The target is a quercetin dioxygenase-like cupin family protein from Actinomycetes.

Target sequence: MTYSPGPHDLTALTRTTLAAALDDPHGRHGDLLLRDGHLRQSIIALKSGAKLADHNAPPAATLQVLLGAVDVTAGSGADLHLEQGQLVQLTKERHGVTAREDSVFLLTTVTGVEEEGHGG

Starting minibinder sequence: GPPLTPEERRLKRRYEFPFYDAFMAFLIKDGTDKPSEEQKQAVLSAFLASLPPEGRRAIEEHPAVFEALWRKYYGQ

Predicted starting complex, target first:
């Protein structure tokens, strides 16, 4: 597995990442594909029923489903049900991701910036 | 939690990237909804191991920075 600057073939990575997750005792596998300053992109696979544990989102994040279907659970609202091809902006609330079927998603995050606010 | 000092905020910003990388790797590999103290220390160890000597020293001298990053991403 390589983390070169690319190009990254997300179609091929979807297959290999899922295969690795299916071989994993927790049913999870992921790779950091892109590290560009504050920007990170990771590909993450979850076997059906597996969960990326509850945590808080970074200041900005999106989740894009490449294969399968996932639920994003947030404490203050109804679950977000996402299928292949759908993209969501993650709220800053605590959340987890549960796979309804064997799934792969691209997580894009921006970290290491100060929380945005009006300048005083 | 208590507010960070200006230097601690600068350190948090500077080292948030390697922290986030260690945090996500742990979350994918072994993460649970309620991490134990042992798991928290494992993330700290991985984070420190990813830093150059001056960064490792800075984080060790300012433990409030790791605590703030942990709370930011895992805290309730």
């Amino acid at each position: 597995m390589t983390y070169s600057p690319g190009p990254h073939d997300l179609t091929a990575l979807t297959r290999t990442t899922l295969a690795a997750a299916l071989d994993d005792p927790h049913g999870r596998h992921g790779d950091l594909l892109l590290r560009d300053g504050h920007l990170r992109q990771s590909i993450i696979a979850l076997k059906s029923g597996a969960k990326l544990a509850d945590h808080n989102a970074p200041p900005a994040a999106t989740l894009q489903v490449l294969l399968g279907a996932v639920d994003v659970t947030a404490g203050s609202g109804a679950d977000l049900h996402l299928e292949q091809g759908q993209l969501v902006q993650l709220t800053k609330e605590r959340h987890g991701v549960t796979a309804r079927e064997d799934s792969v998603f691209l997580l894009t995050t921006v970290t290491g910036v100060e929380e945005e606010g009006h300048g005083g | 939690g208590p507010p960070l000092t200006p230097e601690e905020r600068r350190l948090k910003r500077r080292y948030e990237f390697p922290f986030y990388d260690a945090f996500m790797a742990f979350l994918i590999k072994d993460g649970t909804d309620k991490p134990s103290e042992e798991q928290k220390q494992a993330v700290l160890s991985a984070f420190l191991a990813s830093l150059p000597p001056e960064g490792r020293r800075a984080i060790e001298e300012h433990p409030a920075v790791f605590e703030a990053l942990w709370r930011k991403y895992y805290g309730q």

All structures and effects on binding described here are computed predictions that have not been tested by experiment.

The first trial makes the mutation F23E in helix 1 of the binder, where the phenylalanine rests against target H55. The variant ranks worse than the starting design, which remains the template, the best design so far and the basis for the next trial. Glutamate only grazes target H55, and new contacts from binder Y20 and Y74 do not compensate. An aromatic ring probably offers the histidine a better packing surface than a flexible, charged side chain does.

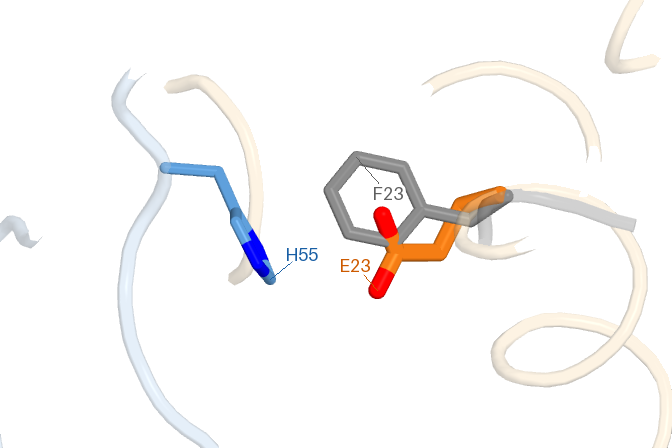
Binder F23E beside target H55, with the old side chain in gray, the new one in orange and the target in blue. The close-ups each come from a single predicted structure, whose polar contacts are dashed; the text counts only contacts that most of the models share.

R13L, also in helix 1, replaces an arginine that forms a salt bridge with target E114. Predicted binding is stronger, and this variant becomes the template. The leucine lies against G112 and V113 in a target loop. Exposed salt bridges often contribute little because water competes for both charges, so nonpolar contact with this loop may be worth more than the lost pair.

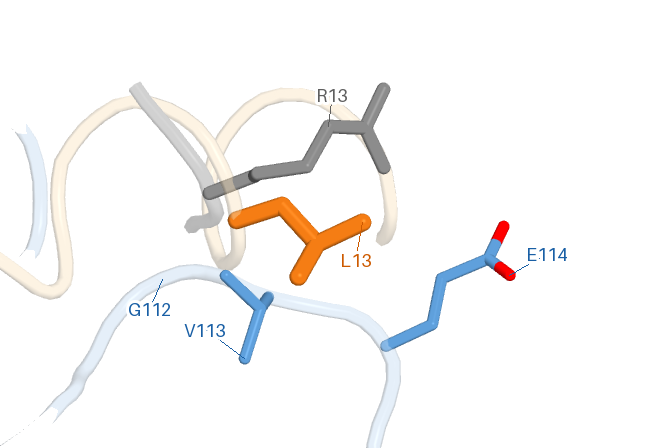
Binder R13L with target G112, V113 and E114.

The next trial combines D21K and L27Y. Binder D21 forms salt bridges with target R35 and R40, while binder L27 touches target H55. The pair ranks far worse and is dropped. The lysine loses both bridges and merely brushes target L32, whereas the tyrosine contacts target L52, A53 and H55, with hydrogen bonds to H55 and the A53 backbone. A positive charge placed beside two arginines is the likelier problem, although this trial cannot separate the mutations.

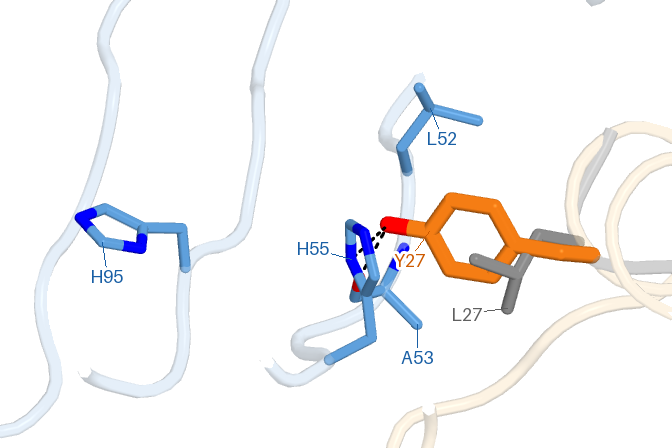
Binder L27Y among target L52, A53, H55 and H95.

P18W puts a tryptophan in place of a helix 1 proline that has no lasting contact with the target. The ranking is about the same, so the template keeps its proline. Despite its size, the new side chain only skims target R35, and it probably buries too little surface to matter.

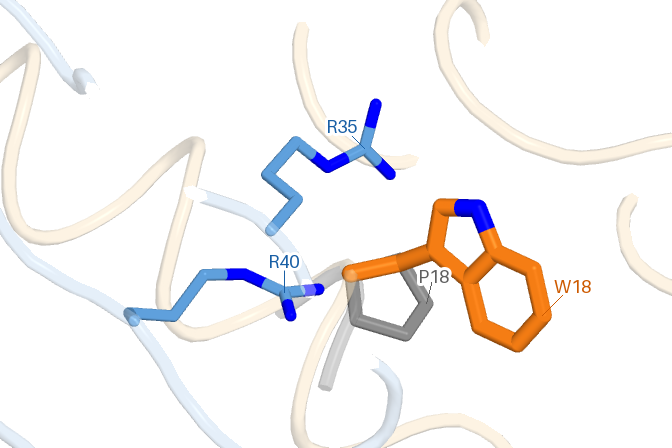
Binder P18W near target R35 and R40.

I28N and D33M are tried together. Binder I28, late in helix 1, sits against target H29, G30 and I44, and its backbone hydrogen-bonds to target R28. Binder D33, in the following loop, forms a salt bridge with target K51 and a hydrogen bond to the backbone of target D54, despite that residue's like charge. Predicted binding is far weaker, and the template stands. The variant cannot be placed reliably on the target, so there are no new contacts to interpret. Losing a hydrophobic anchor, the loop's polar attachments, or both could be responsible.

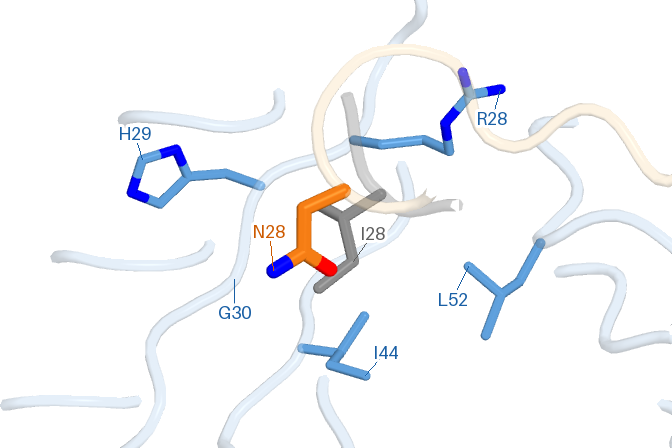
Binder I28N, laid onto the template's pose, with target R28, H29, G30, I44 and L52.

Another trial pairs E16D in helix 1 with Y74D in helix 4. Binder E16 touches target G112, and binder Y74 hydrogen-bonds through its backbone to target R94. This variant ranks better, and both mutations enter the template. Binder D16 keeps its contact and adds a hydrogen bond to the backbone of target G112, while binder D74 keeps its backbone bond and adds a salt bridge with target R94. The shorter acid may fit the target loop better, and the new charge complements the arginine, but neither mutation can be credited alone.

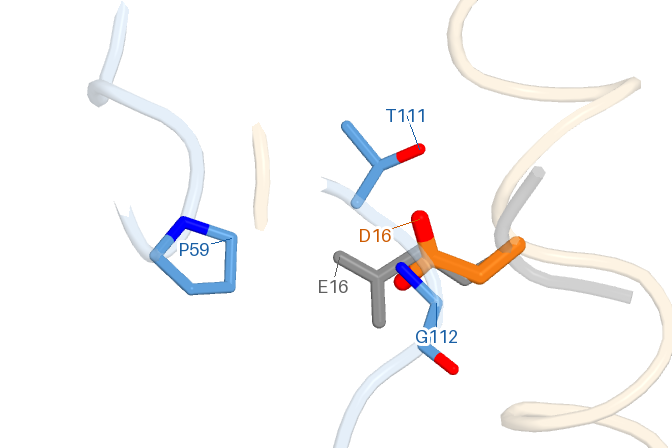
Binder E16D with target P59, T111 and G112.

L13A and D21A trim two side chains to methyl groups. In the template, L13 lies along target G112, V113 and E114, and D21 pairs with target R35 and R40. The result ranks far worse and is set aside. Binder A13 hardly reaches the target loop, A21 has no stable partner, and the binder shifts its position. Either loss could matter, though both variants that remove D21 have now fared very poorly, which suggests that its salt bridges help hold helix 1 in place.

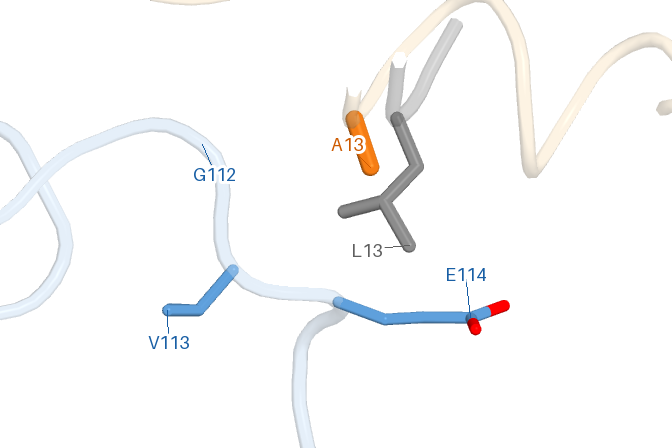
Binder L13A with target G112, V113 and E114.

E67D shortens an acidic residue in helix 4 that makes no consistent contact with the target. Predicted binding is essentially unchanged, and the mutation is not kept. The aspartate finds no partner either, as might be expected of a conservative change outside the interface.

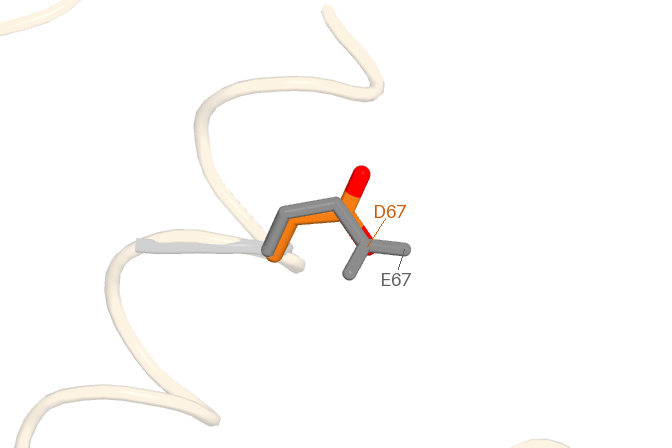
Binder E67D, with no target residue close enough to draw.

D30E comes next, together with D74S. Binder D30 lightly touches target H26 and R28, while binder D74 holds target R94 through a salt bridge and a backbone hydrogen bond. Predicted binding is weaker, so neither mutation carries forward. Binder E30 remains at the fringe, and S74 keeps the backbone bond but loses the salt bridge. The missing charge is the most visible loss, yet the longer side chain at position 30 could also contribute.

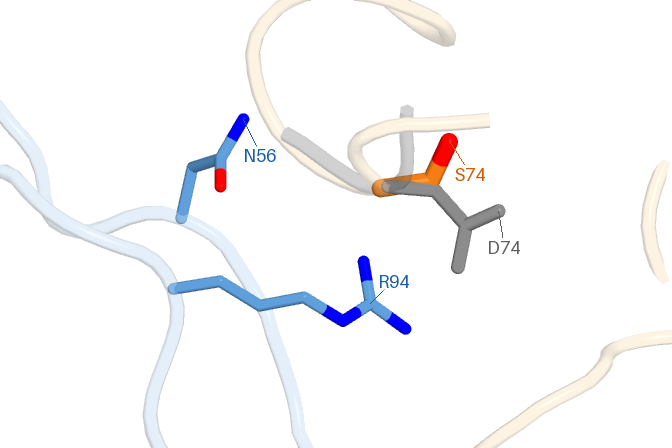
Binder D74S with target N56 and R94.

D74S is then paired with K34E, which reverses the charge of a binder loop residue that does not engage the target. This variant ranks about level with the template, which is retained. Binder E34 makes no steady contact, and S74 again gives up the salt bridge with target R94. The bridge therefore seems dispensable in this setting. D30E may account for the previous result, or K34E may offset a cost here, and the contacts do not settle which.

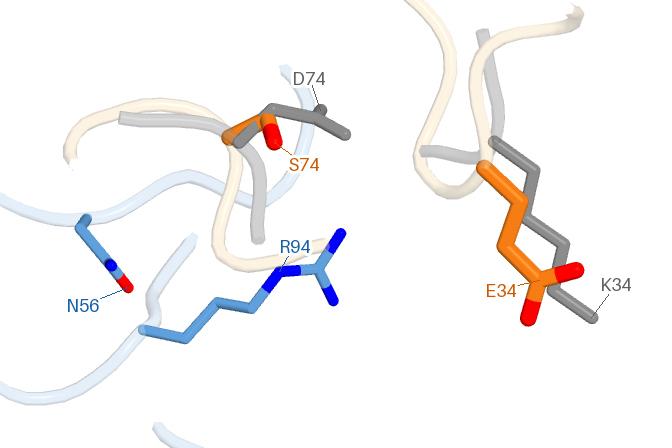
Binder D74S and K34E, with target N56 and R94.

F17S removes a helix 1 ring that leans on target R35 and R40, at a position whose backbone also hydrogen-bonds to that R40. Predicted binding is far stronger, and the variant becomes the template. The serine hydrogen-bonds to target T111. Elsewhere, binder M24 now meets target L107, and binder D33 and Q76 gain contacts with target R94. A small polar residue probably suits this polar spot, and removing the bulky ring may let the rest of the binder settle more closely.

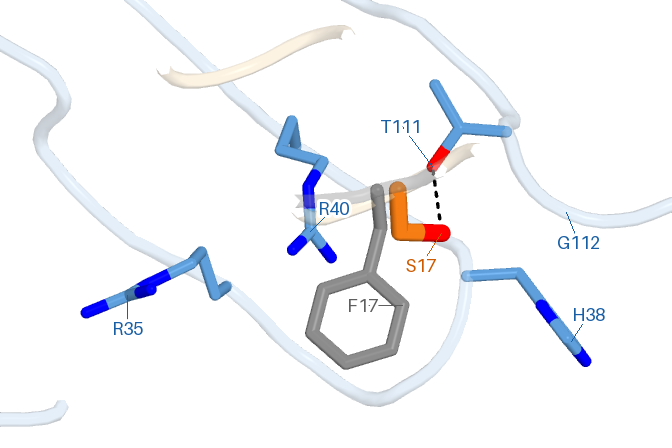
Binder F17S among target R35, H38, R40, T111 and G112.

Q76N shortens the binder's C-terminal residue, which rests on target R94. The ranking hardly moves, and the template keeps Q76. Asparagine makes the same contact, so the exact length of this amide side chain appears unimportant.

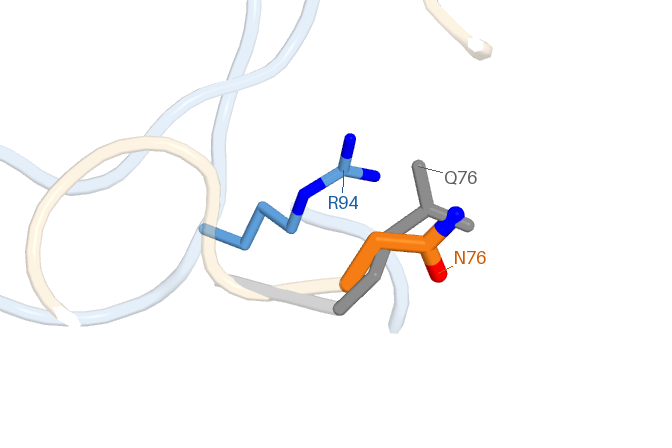
Binder Q76N beside target R94.

D16S and F23R change two helix 1 positions at once. Binder D16 touches target G112 and hydrogen-bonds to its backbone, and binder F23 lies against target H55. The variant ranks far worse and is discarded. The serine only grazes target T111 and G112, and the arginine finds no steady partner. The salt bridges from binder D21 to target R35 and from binder D33 to target K51 also disappear. Weakening two sites may loosen the wider interface, though each mutation's share is unknown.

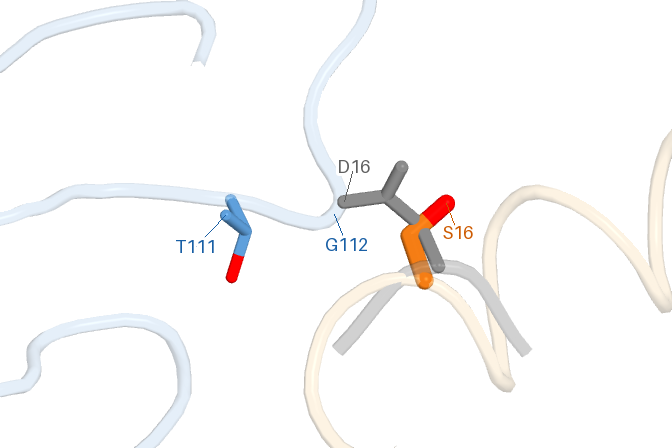
Binder D16S with target T111 and G112.

F23V changes only the binder ring that contacts target H55, this time to a small hydrophobic side chain. Predicted binding is weaker, and F23 stays. Valine makes no lasting contact with the target, and the salt bridge between binder D74 and target R94 is lost too. Taken with the glutamate and arginine variants, this suggests that position 23 benefits from the reach and flat face of a ring, beyond simple hydrophobicity.

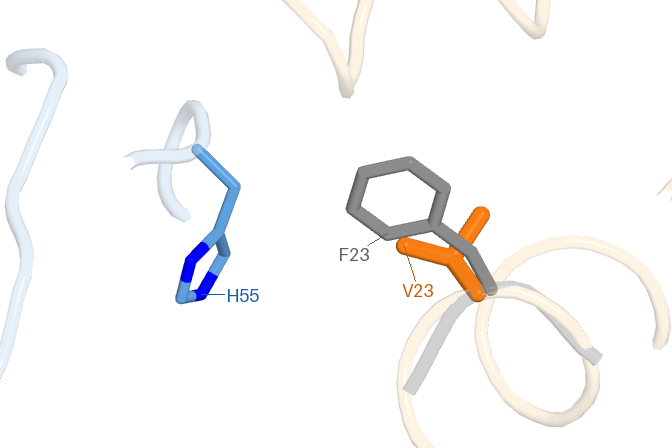
Binder F23V beside target H55.

L27Y now appears on its own. The template's leucine touches target H55 and makes a backbone hydrogen bond to target R28. The mutation ranks worse and is not adopted. Tyrosine contacts target A53 and H55 and hydrogen-bonds to the backbone of target D54, but its own backbone bond to target R28 is gone, as is the contact between binder M24 and target L107. The larger side chain may gain local contacts at the expense of how the helix sits, so it may also have contributed to the earlier result with D21K.

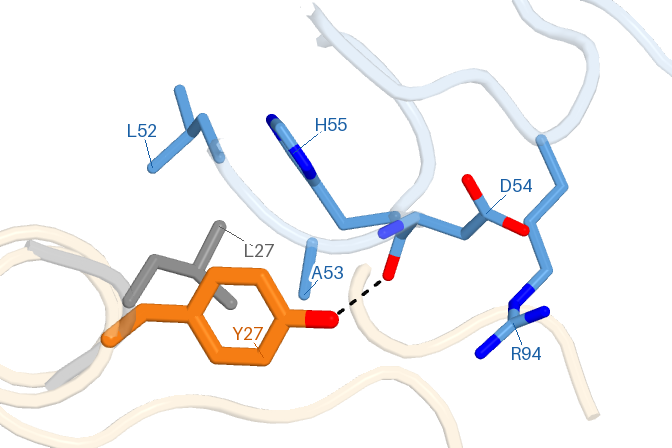
Binder L27Y with target L52, A53, D54, H55 and R94.

S17D puts a charge on the binder residue that hydrogen-bonds to target T111. Predicted binding stays about the same, and the template keeps serine. The aspartate hydrogen-bonds to target H38, T111 and the G112 backbone, while binder D16 loses its own bond to that backbone. This exchange, along with the cost of stripping water from a charge, may cancel the gain. Both small polar residues seem to fit here.

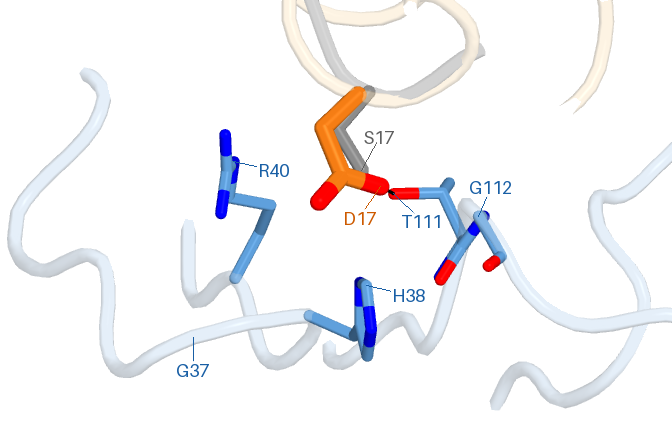
Binder S17D among target G37, H38, R40, T111 and G112.

R71A removes a long helix 4 side chain at a position in only marginal contact with target N56. The variant ranks about the same, leaving the template as it is. Alanine retains the faint contact, and the backbone of binder G75 gains hydrogen bonds to target N56 and R94. The arginine side chain apparently contributes little.

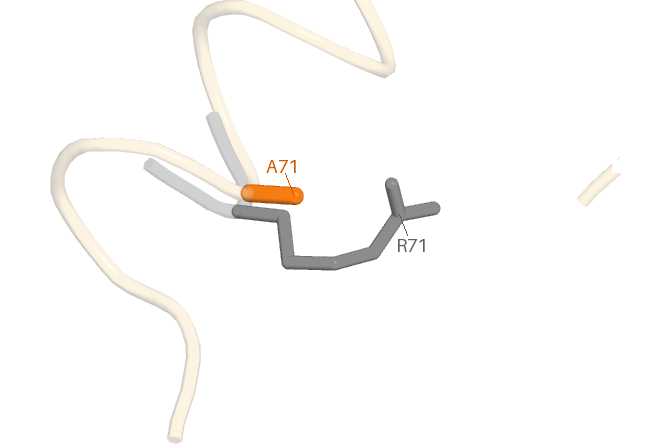
Binder R71A, with no target residue near enough to be shown.

S45Q lengthens a helix 2 residue that has no regular contact with the target. There is no appreciable change in predicted binding, and the mutation is left out. Glutamine does not engage the target either, probably because this position lies away from the binding face.

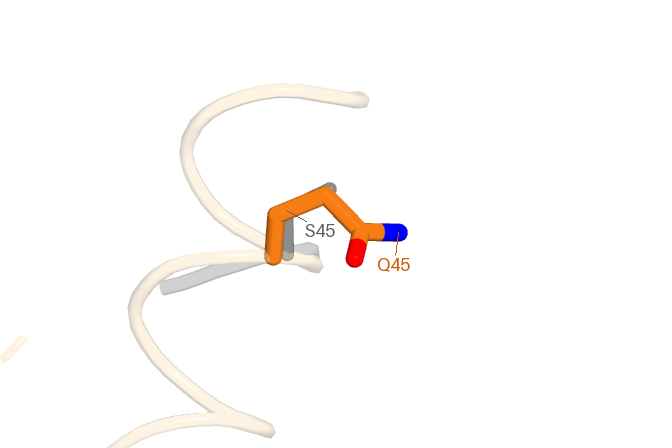
Binder S45Q, with no target residue within drawing range.

The best design overall is the template established by F17S, which carries R13L, E16D, F17S and Y74D. It ranks far better than the starting design, and its interface is predicted with confidence.

Final sequence: GPPLTPEERRLKLRYDSPFYDAFMAFLIKDGTDKPSEEQKQAVLSAFLASLPPEGRRAIEEHPAVFEALWRKYDGQ

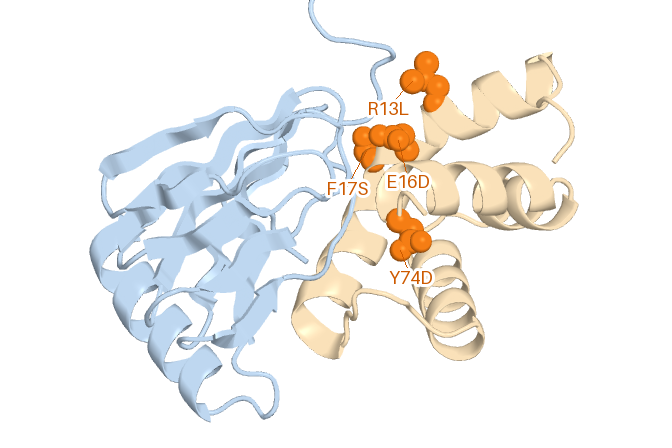
The whole final complex, with the target in pale blue, the binder in pale orange and the side chains that differ from the start as orange spheres.

Against this target, the predictions favor an interface carried mainly by binder helix 1. Facing the target loop from T111 to E114, they favor a hydrophobic leucine at binder position 13 and a small polar residue, serine or aspartate, at 17, where replacing phenylalanine gives the largest gain. Aspartate appears to suit position 16, against the backbone of target G112, and position 21, opposite target R35 and R40, though the evidence for both comes from paired mutations. Farther along, the preferred residues are phenylalanine at 23 and leucine at 27, both against target H55. Binder Y20 and M24 add packing in the model but are never varied.

Beyond these, the predictions favor keeping binder I28 against target H29, G30 and I44, and binder D33 near target K51, since replacing them together leaves no reliable binding mode. Binder backbone hydrogen bonds to target R28, N56 and R94 complete the modeled interface. An acid at binder position 74 complements target R94, although its separate benefit is uncertain. The changes to avoid are a bulky ring at 17, loss or reversal of the charge at 21, loss of the ring at 23 and tyrosine at 27. The substitutions tried at binder positions 18, 45, 67, 71 and 76 make little difference to predicted binding.